The binder covers a mostly helical surface of the target, a protein from Bacteroidota annotated as a nuclear pore complex subunit. Greasy side chains lie next to acidic ones here, and a short stretch of loop forms one edge. The binder is a nanobody of 114 residues, numbered sequentially along its chain rather than by an antibody scheme. All structures and effects on binding described here come from computer prediction, not from experiments.

Target sequence: MKPFESHEKEDSPFVIMDAENNNFMISGKSLPEDTFSFYGPILAWLKEYSANPNPKTEFNFKLIYFNTATSKSIVDILILLENIKKCGHDVIVKWHYPEDDEDIQDSGEEFANIIDIPFEQIPYEY

Starting binder: QVQLVESGGGLVQAEGSLRLSCLVSGDVPYIFTMGWYRQAPGKQREFVARIYGKGSTKYADSVRGRFTISKDNSKKTLYLQMGSLQPEDTAVYYCRLKSFETYWGQGTQVTVSS

At the start, the binder's CDR1 loop rests Y30 on the target's V75 and I79, and F32 among V75, E110, F111 and I114. In CDR2, Y52, K54 and S56 gather around the target's N113, while K58 pairs with E109. In CDR3, K98 pairs with the target's E110, and F100 lies across S71, K72 and V75. Every substitution is made in the binder, and each trial is compared with the working design, meaning the best one so far.

Is complex formation favoured or disfavoured by F32V? It is strongly disfavoured in the prediction. The ring of F32 touches the target's V75, F111 and I114 and the side of E110, whereas the valine variant cannot be placed on the target reliably. Valine is hydrophobic too, but it is probably too short to span this patch. The starting binder remains the working design.

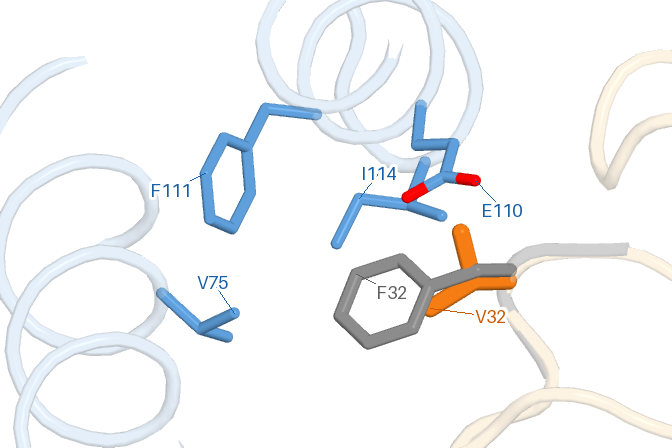
F32V laid onto the earlier pose near the target's V75, E110, F111 and I114, with the old side chain gray, the new one orange and target residues blue. Here and below, any dashes link polar atoms that lie close in one sampled model; the discussion ignores those that don't recur across predictions.

Do Y52R and F100S together favour or disfavour binding? They are predicted to disfavour it heavily. Y52 lies against the target's E109 and N113, and F100 covers S71, K72 and V75. With both rings gone, no dependable complex emerges. Arginine might seem a good partner for a glutamate, but its effect cannot be separated from that of shrinking F100 to a small polar residue. Neither is kept.

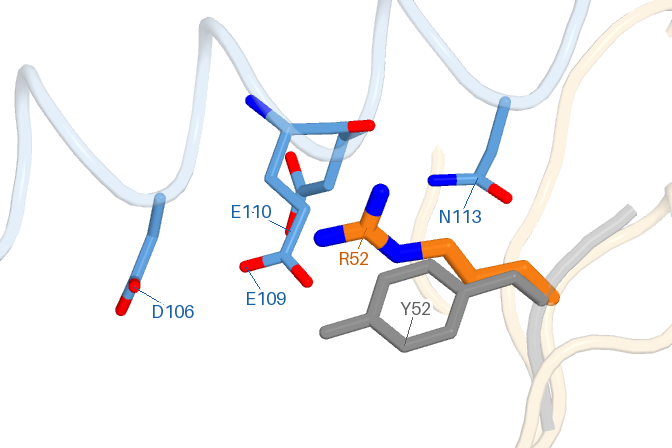
Y52R laid onto the earlier pose, with the target's D106, E109, E110 and N113.

Is the binder worse after T33A, in CDR1? No, it is predicted to bind better. T33 only grazes the target's E110, and alanine makes no lasting contact. Elsewhere, the backbone of the binder's F100 gains a hydrogen bond to the target's T68, while K58 loses its salt bridge to E109. The smaller side chain may let the binder settle a little differently, so the benefit looks indirect. T33A joins the working design.

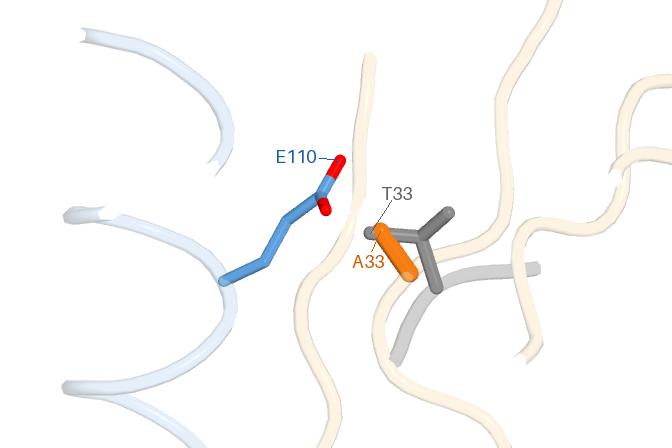
T33A beside the target's E110.

What is the expected affinity change for K54G? A decrease. K54 lies along the target's N113, I114 and I115, bonding backbone to backbone with N113 and also hydrogen bonding to the backbone of I115. Glycine only brushes N113. Even the backbone bond disappears, which suggests that the lysine helps hold this part of CDR2 in position. K54 stays.

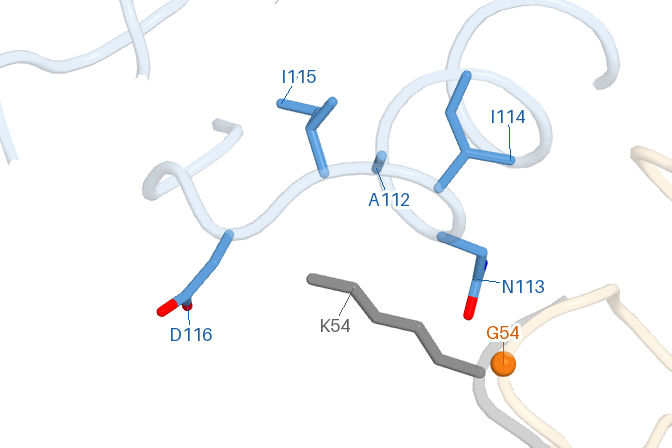
K54G beside the target's stretch from A112 to D116.

Which binds more strongly, the F100I variant or the working design? The working design, according to the prediction. F100 spreads over the target's S71, K72 and V75 while its backbone bonds to T68. Isoleucine keeps only the contact with K72. A flat ring seems to cover this helical face in a way that a compact, branched side chain cannot, so F100 is retained.

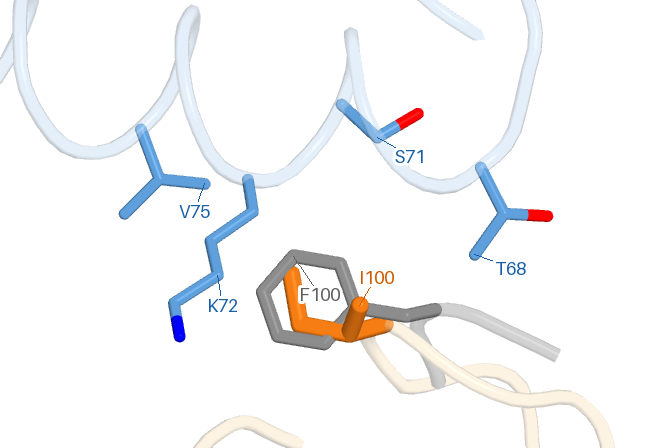
F100I with the target's T68, S71, K72 and V75.

Does K98R make complex formation more or less favourable? Neither; the predicted binding is about the same. Arginine preserves the lysine's salt bridge to the target's E110 and also leans against that residue. Either positive side chain can apparently serve the glutamate, and the extra contact brings no clear benefit. The working design keeps lysine.

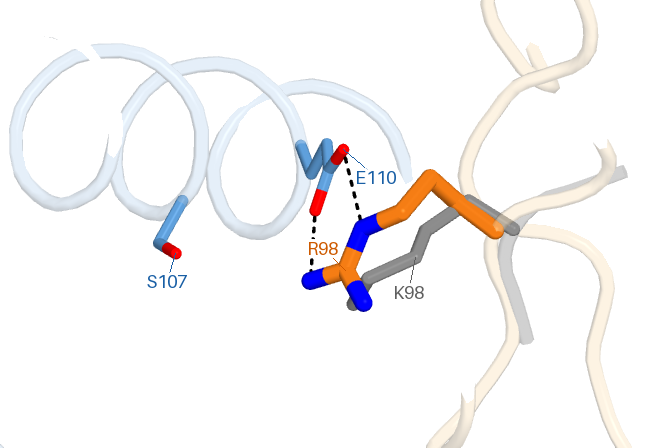
K98R with the target's S107 and E110.

Does the combination of F32M and Y52F help or hinder binding? It hinders it in the model. M32 still reaches the target's E110, F111 and I114 but misses V75, and F52 keeps E110 and N113 but lets go of E109. The binder's Y30 and F100 also leave V75, and K98 loses its salt bridge. New salt bridges from R50 and K58 to E109, and a contact from A33 to E110, do not make up the difference. Uncovering V75 is a plausible cost, though neither substitution can be blamed alone. Both are dropped.

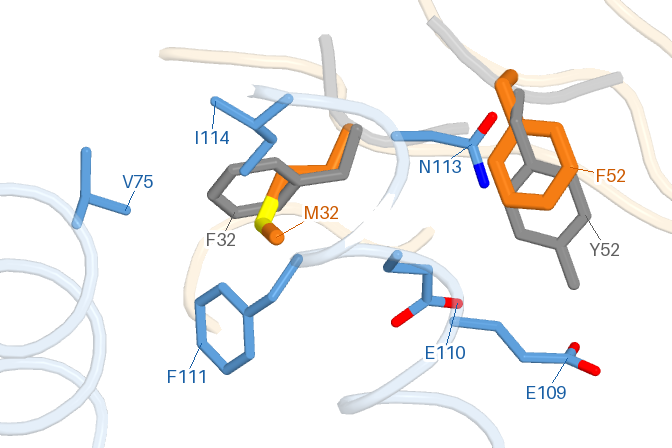
F32M and Y52F with the target's V75, E109, E110, F111, N113 and I114.

Is the K98Y variant a worse binder than the working design? Yes, it is predicted to bind far worse, and its position on the target becomes uncertain. Tyrosine cannot replace the salt bridge from K98 to the target's E110, and it brings a bulky ring. Since arginine is tolerated here, the position most likely needs a flexible, positively charged side chain. K98 remains.

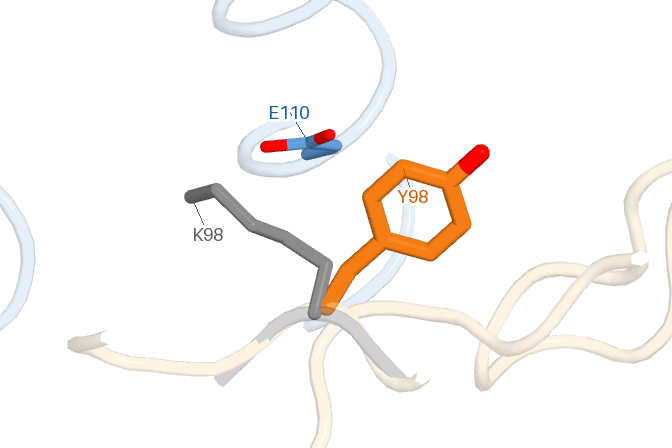
K98Y laid onto the earlier pose beside the target's E110.

How is affinity expected to change with V28A and P29E? It increases. Neither original CDR1 residue has a steady hold on the target, and nor does A28. E29 comes lightly against the target's K72. An acid near a lysine is chemically sensible, and replacing proline may relax the loop, but so faint a contact does not explain the gain or show which substitution produces it. Both enter the working design.

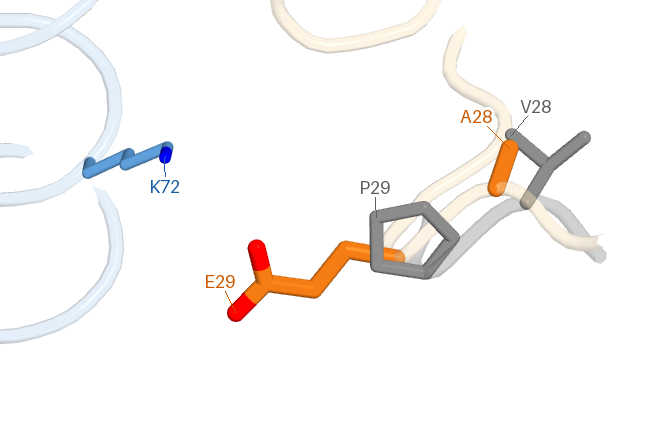
V28A and P29E with the target's K72.

How does a variant with R50K and K54M rank against the working design? The working design is predicted to bind more strongly. K50 forms a salt bridge with the target's D106, which R50 only skims. M54 keeps the backbone pairing with N113, but shifts from I115 to I114 and loses the hydrogen bond to the I115 backbone, as its side chain has no donor. K98 also stops resting against E110. These losses may outweigh the new charge pair, and the variant is set aside.

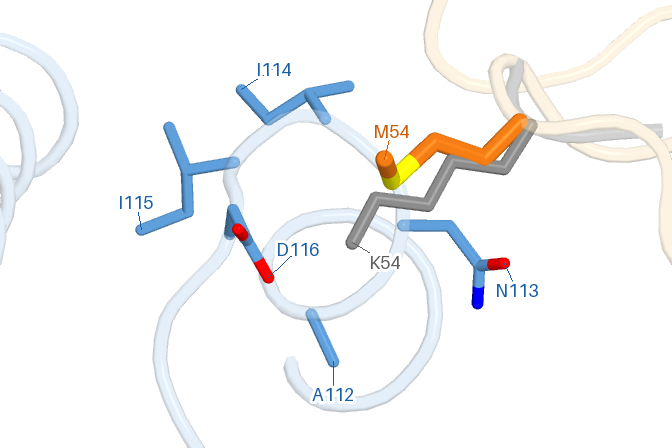
K54M beside the target's residues A112 to D116.

With A28 and E29 now in place, is complex formation favoured or disfavoured by K98R? Neither, as the computed binding is essentially unchanged. Both lysine and arginine lie against the target's E110 and form a salt bridge with it. This again suggests that charge matters more than which of the two supplies it. The working design is unchanged.

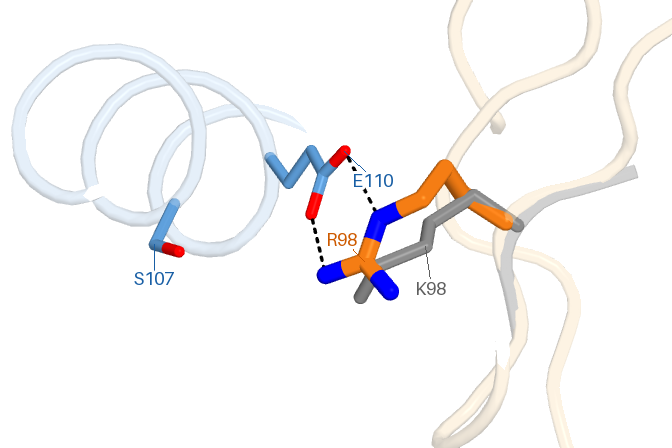
K98R near the target's S107 and E110.

Do F32Y and Y52E favour or disfavour binding? They are expected to disfavour it severely, and the model finds no trustworthy arrangement of the two proteins. Y32 would bring a hydroxyl into the largely greasy patch around the target's V75, F111 and I114. E52 would put a negative charge where the tyrosine ring meets the target's acidic E109 and E110. Either could be harmful, and neither is adopted.

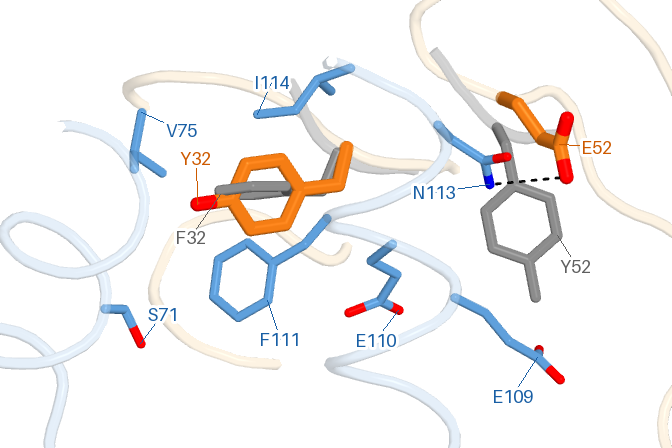
F32Y and Y52E with the target's V75, E109, E110, F111, N113 and I114.

Does the binder do worse with F32S and K54M? Yes, much worse in the prediction, with no reliable bound structure. Serine is too small and polar to replace F32 among the target's V75, F111 and I114, and methionine lacks the lysine's hydrogen bond donor for I115. M54 does allow a defined complex when paired with K50, so suspicion leans toward S32, without proof. Both are discarded.

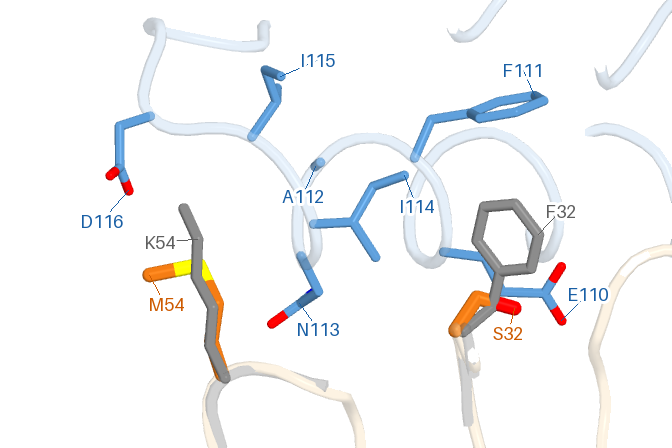
F32S and K54M laid onto the earlier pose, with the target's residues E110 to D116.

What affinity change is expected from Y52H with K98R? A decrease. H52 touches the same target residues as tyrosine, namely E109, E110 and N113, and R98 maintains the salt bridge to E110. However, the binder's K54 loses its backbone pairing with N113. Because K98R alone makes little difference, histidine is the likelier cause, perhaps because its smaller ring supports CDR2 less well. The pair is not carried forward.

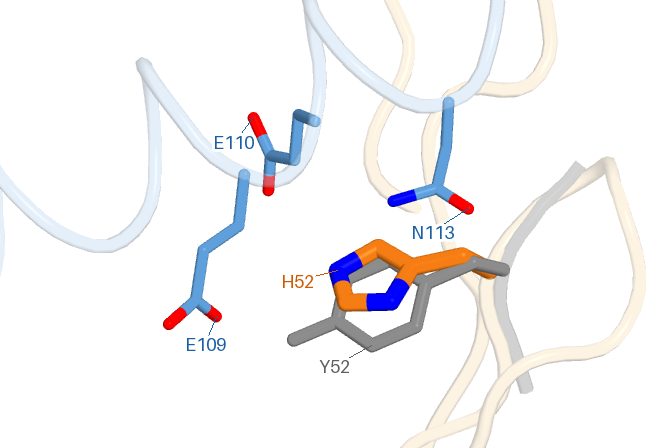
Y52H with the target's E109, E110 and N113.

Which is the stronger binder, the working design or a variant with F32Y and F100Y? The working design is predicted to be stronger by a wide margin, and the variant has no convincing placement. Each substitution adds only a hydroxyl, but both phenylalanines lie against the target's V75, where there may be no room or bonding partner for a polar group. This trial cannot tell which site objects. Both phenylalanines stay.

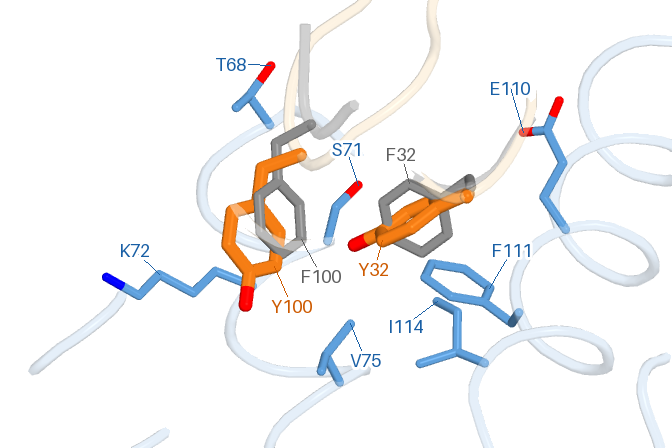
F32Y and F100Y with the target's T68, S71, K72, V75, E110, F111 and I114.

Is complex formation helped or harmed by E101D, in CDR3? Neither, as far as the prediction can tell. Glutamate and aspartate each make only glancing contact with the target's T68. Shortening a peripheral side chain while keeping its charge seems to matter little, and E101 is left in place.

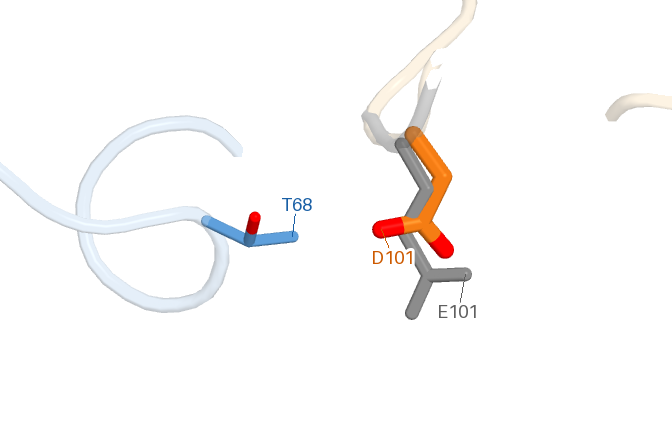
E101D beside the target's T68.

Does Y52H on its own favour or disfavour binding? It sharply disfavours predicted binding. Histidine keeps the contact with the target's N113 but loses E109 and E110, and the backbone pairing between K54 and N113 again disappears. With the substitution isolated, histidine is evidently a poor stand-in for the larger ring. Why the drop is milder alongside K98R is unclear, although H52 retains more contact there. Y52 stays.

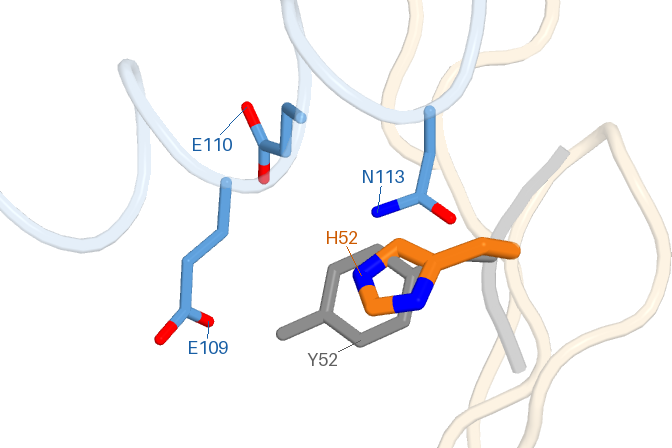
Y52H facing the target's E109, E110 and N113.

Is the binder worse with G53A and T102V? No, the model has it binding better. In CDR2, the added methyl group of A53 turns a faint touch on the target's N113 into close contact. The backbone of K54 now bonds to the N113 side chain instead of its backbone, and S56 loses its hydrogen bond to that residue. In CDR3, position 102 has no persistent target contact before or after. A snugger fit around N113 is a reasonable explanation, but V102 could contribute indirectly. Both join the working design.

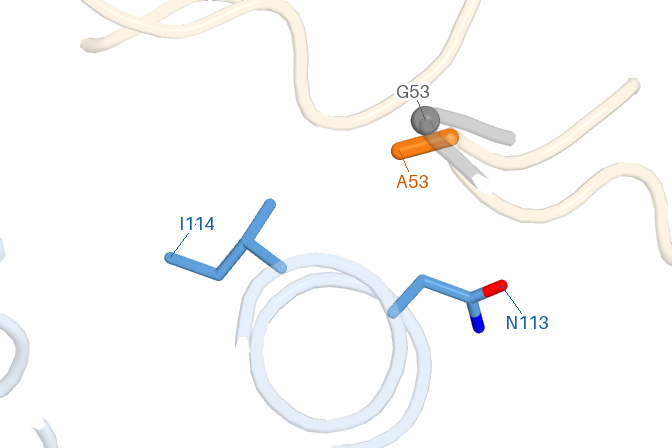
G53A with the target's N113 and I114.

What is the expected affinity change for F32L with S56W? A large decrease. Leucine keeps the target's E110 and I114 but no longer reaches V75 or F111. The bulky W56 merely brushes N113, which A53 stops touching and the K54 backbone stops bonding to. Meanwhile the binder's E29 gains a salt bridge to K72, Y52 a hydrogen bond to E109, and K54 a contact with I114. These additions apparently cannot offset a poorly filled hydrophobic patch and a looser hold on N113. The two substitutions' shares are unknown, and neither is kept.

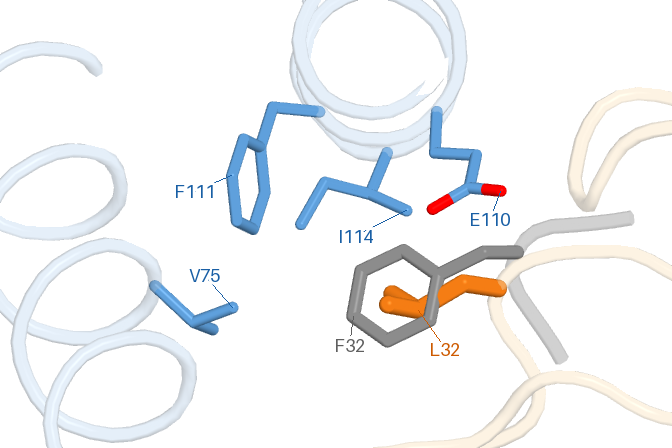
F32L with the target's V75, E110, F111 and I114.

The best design overall carries V28A, P29E, T33A, G53A and T102V. It is predicted to bind far better than the starting binder, and its interface is modelled with confidence.

Final binder: QVQLVESGGGLVQAEGSLRLSCLVSGDAEYIFAMGWYRQAPGKQREFVARIYAKGSTKYADSVRGRFTISKDNSKKTLYLQMGSLQPEDTAVYYCRLKSFEVYWGQGTQVTVSS

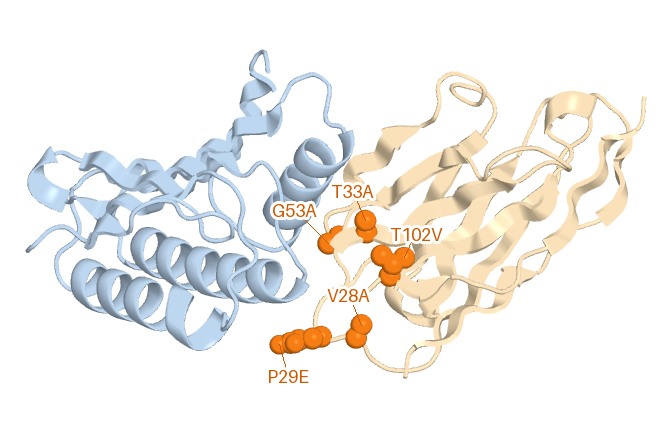
The whole final complex, with the target pale blue, the binder pale orange and the side chains that differ from the start shown as orange spheres.

Against this target, the predictions favour a binder that covers the hydrophobic patch of V75, F111 and I114 with aromatic rings. Phenylalanine at binder position 32 spans it, flanked by Y30 on V75 and I114 and by F100 across S71, K72 and V75, with a backbone bond to T68. Every variant that replaces either phenylalanine fares worse, although only F32V and F100I test those positions alone.

Beside that patch, the predictions favour tyrosine at 52 against the target's E109, E110 and N113, and lysine at 54 to hydrogen bond with N113 and the backbone of I115. The target's E110 calls for a positive partner at 98, either lysine or arginine, and in the final design R50 and K58 pair with D106. The predicted gains come from modest changes around these anchors: alanine at 33, A28 with E29, and A53 with V102. What to avoid, on this evidence, is shrinking the rings or changing their polarity, removing the lysine at 54 or the charge at 98, and accepting new salt bridges at the cost of contact with V75.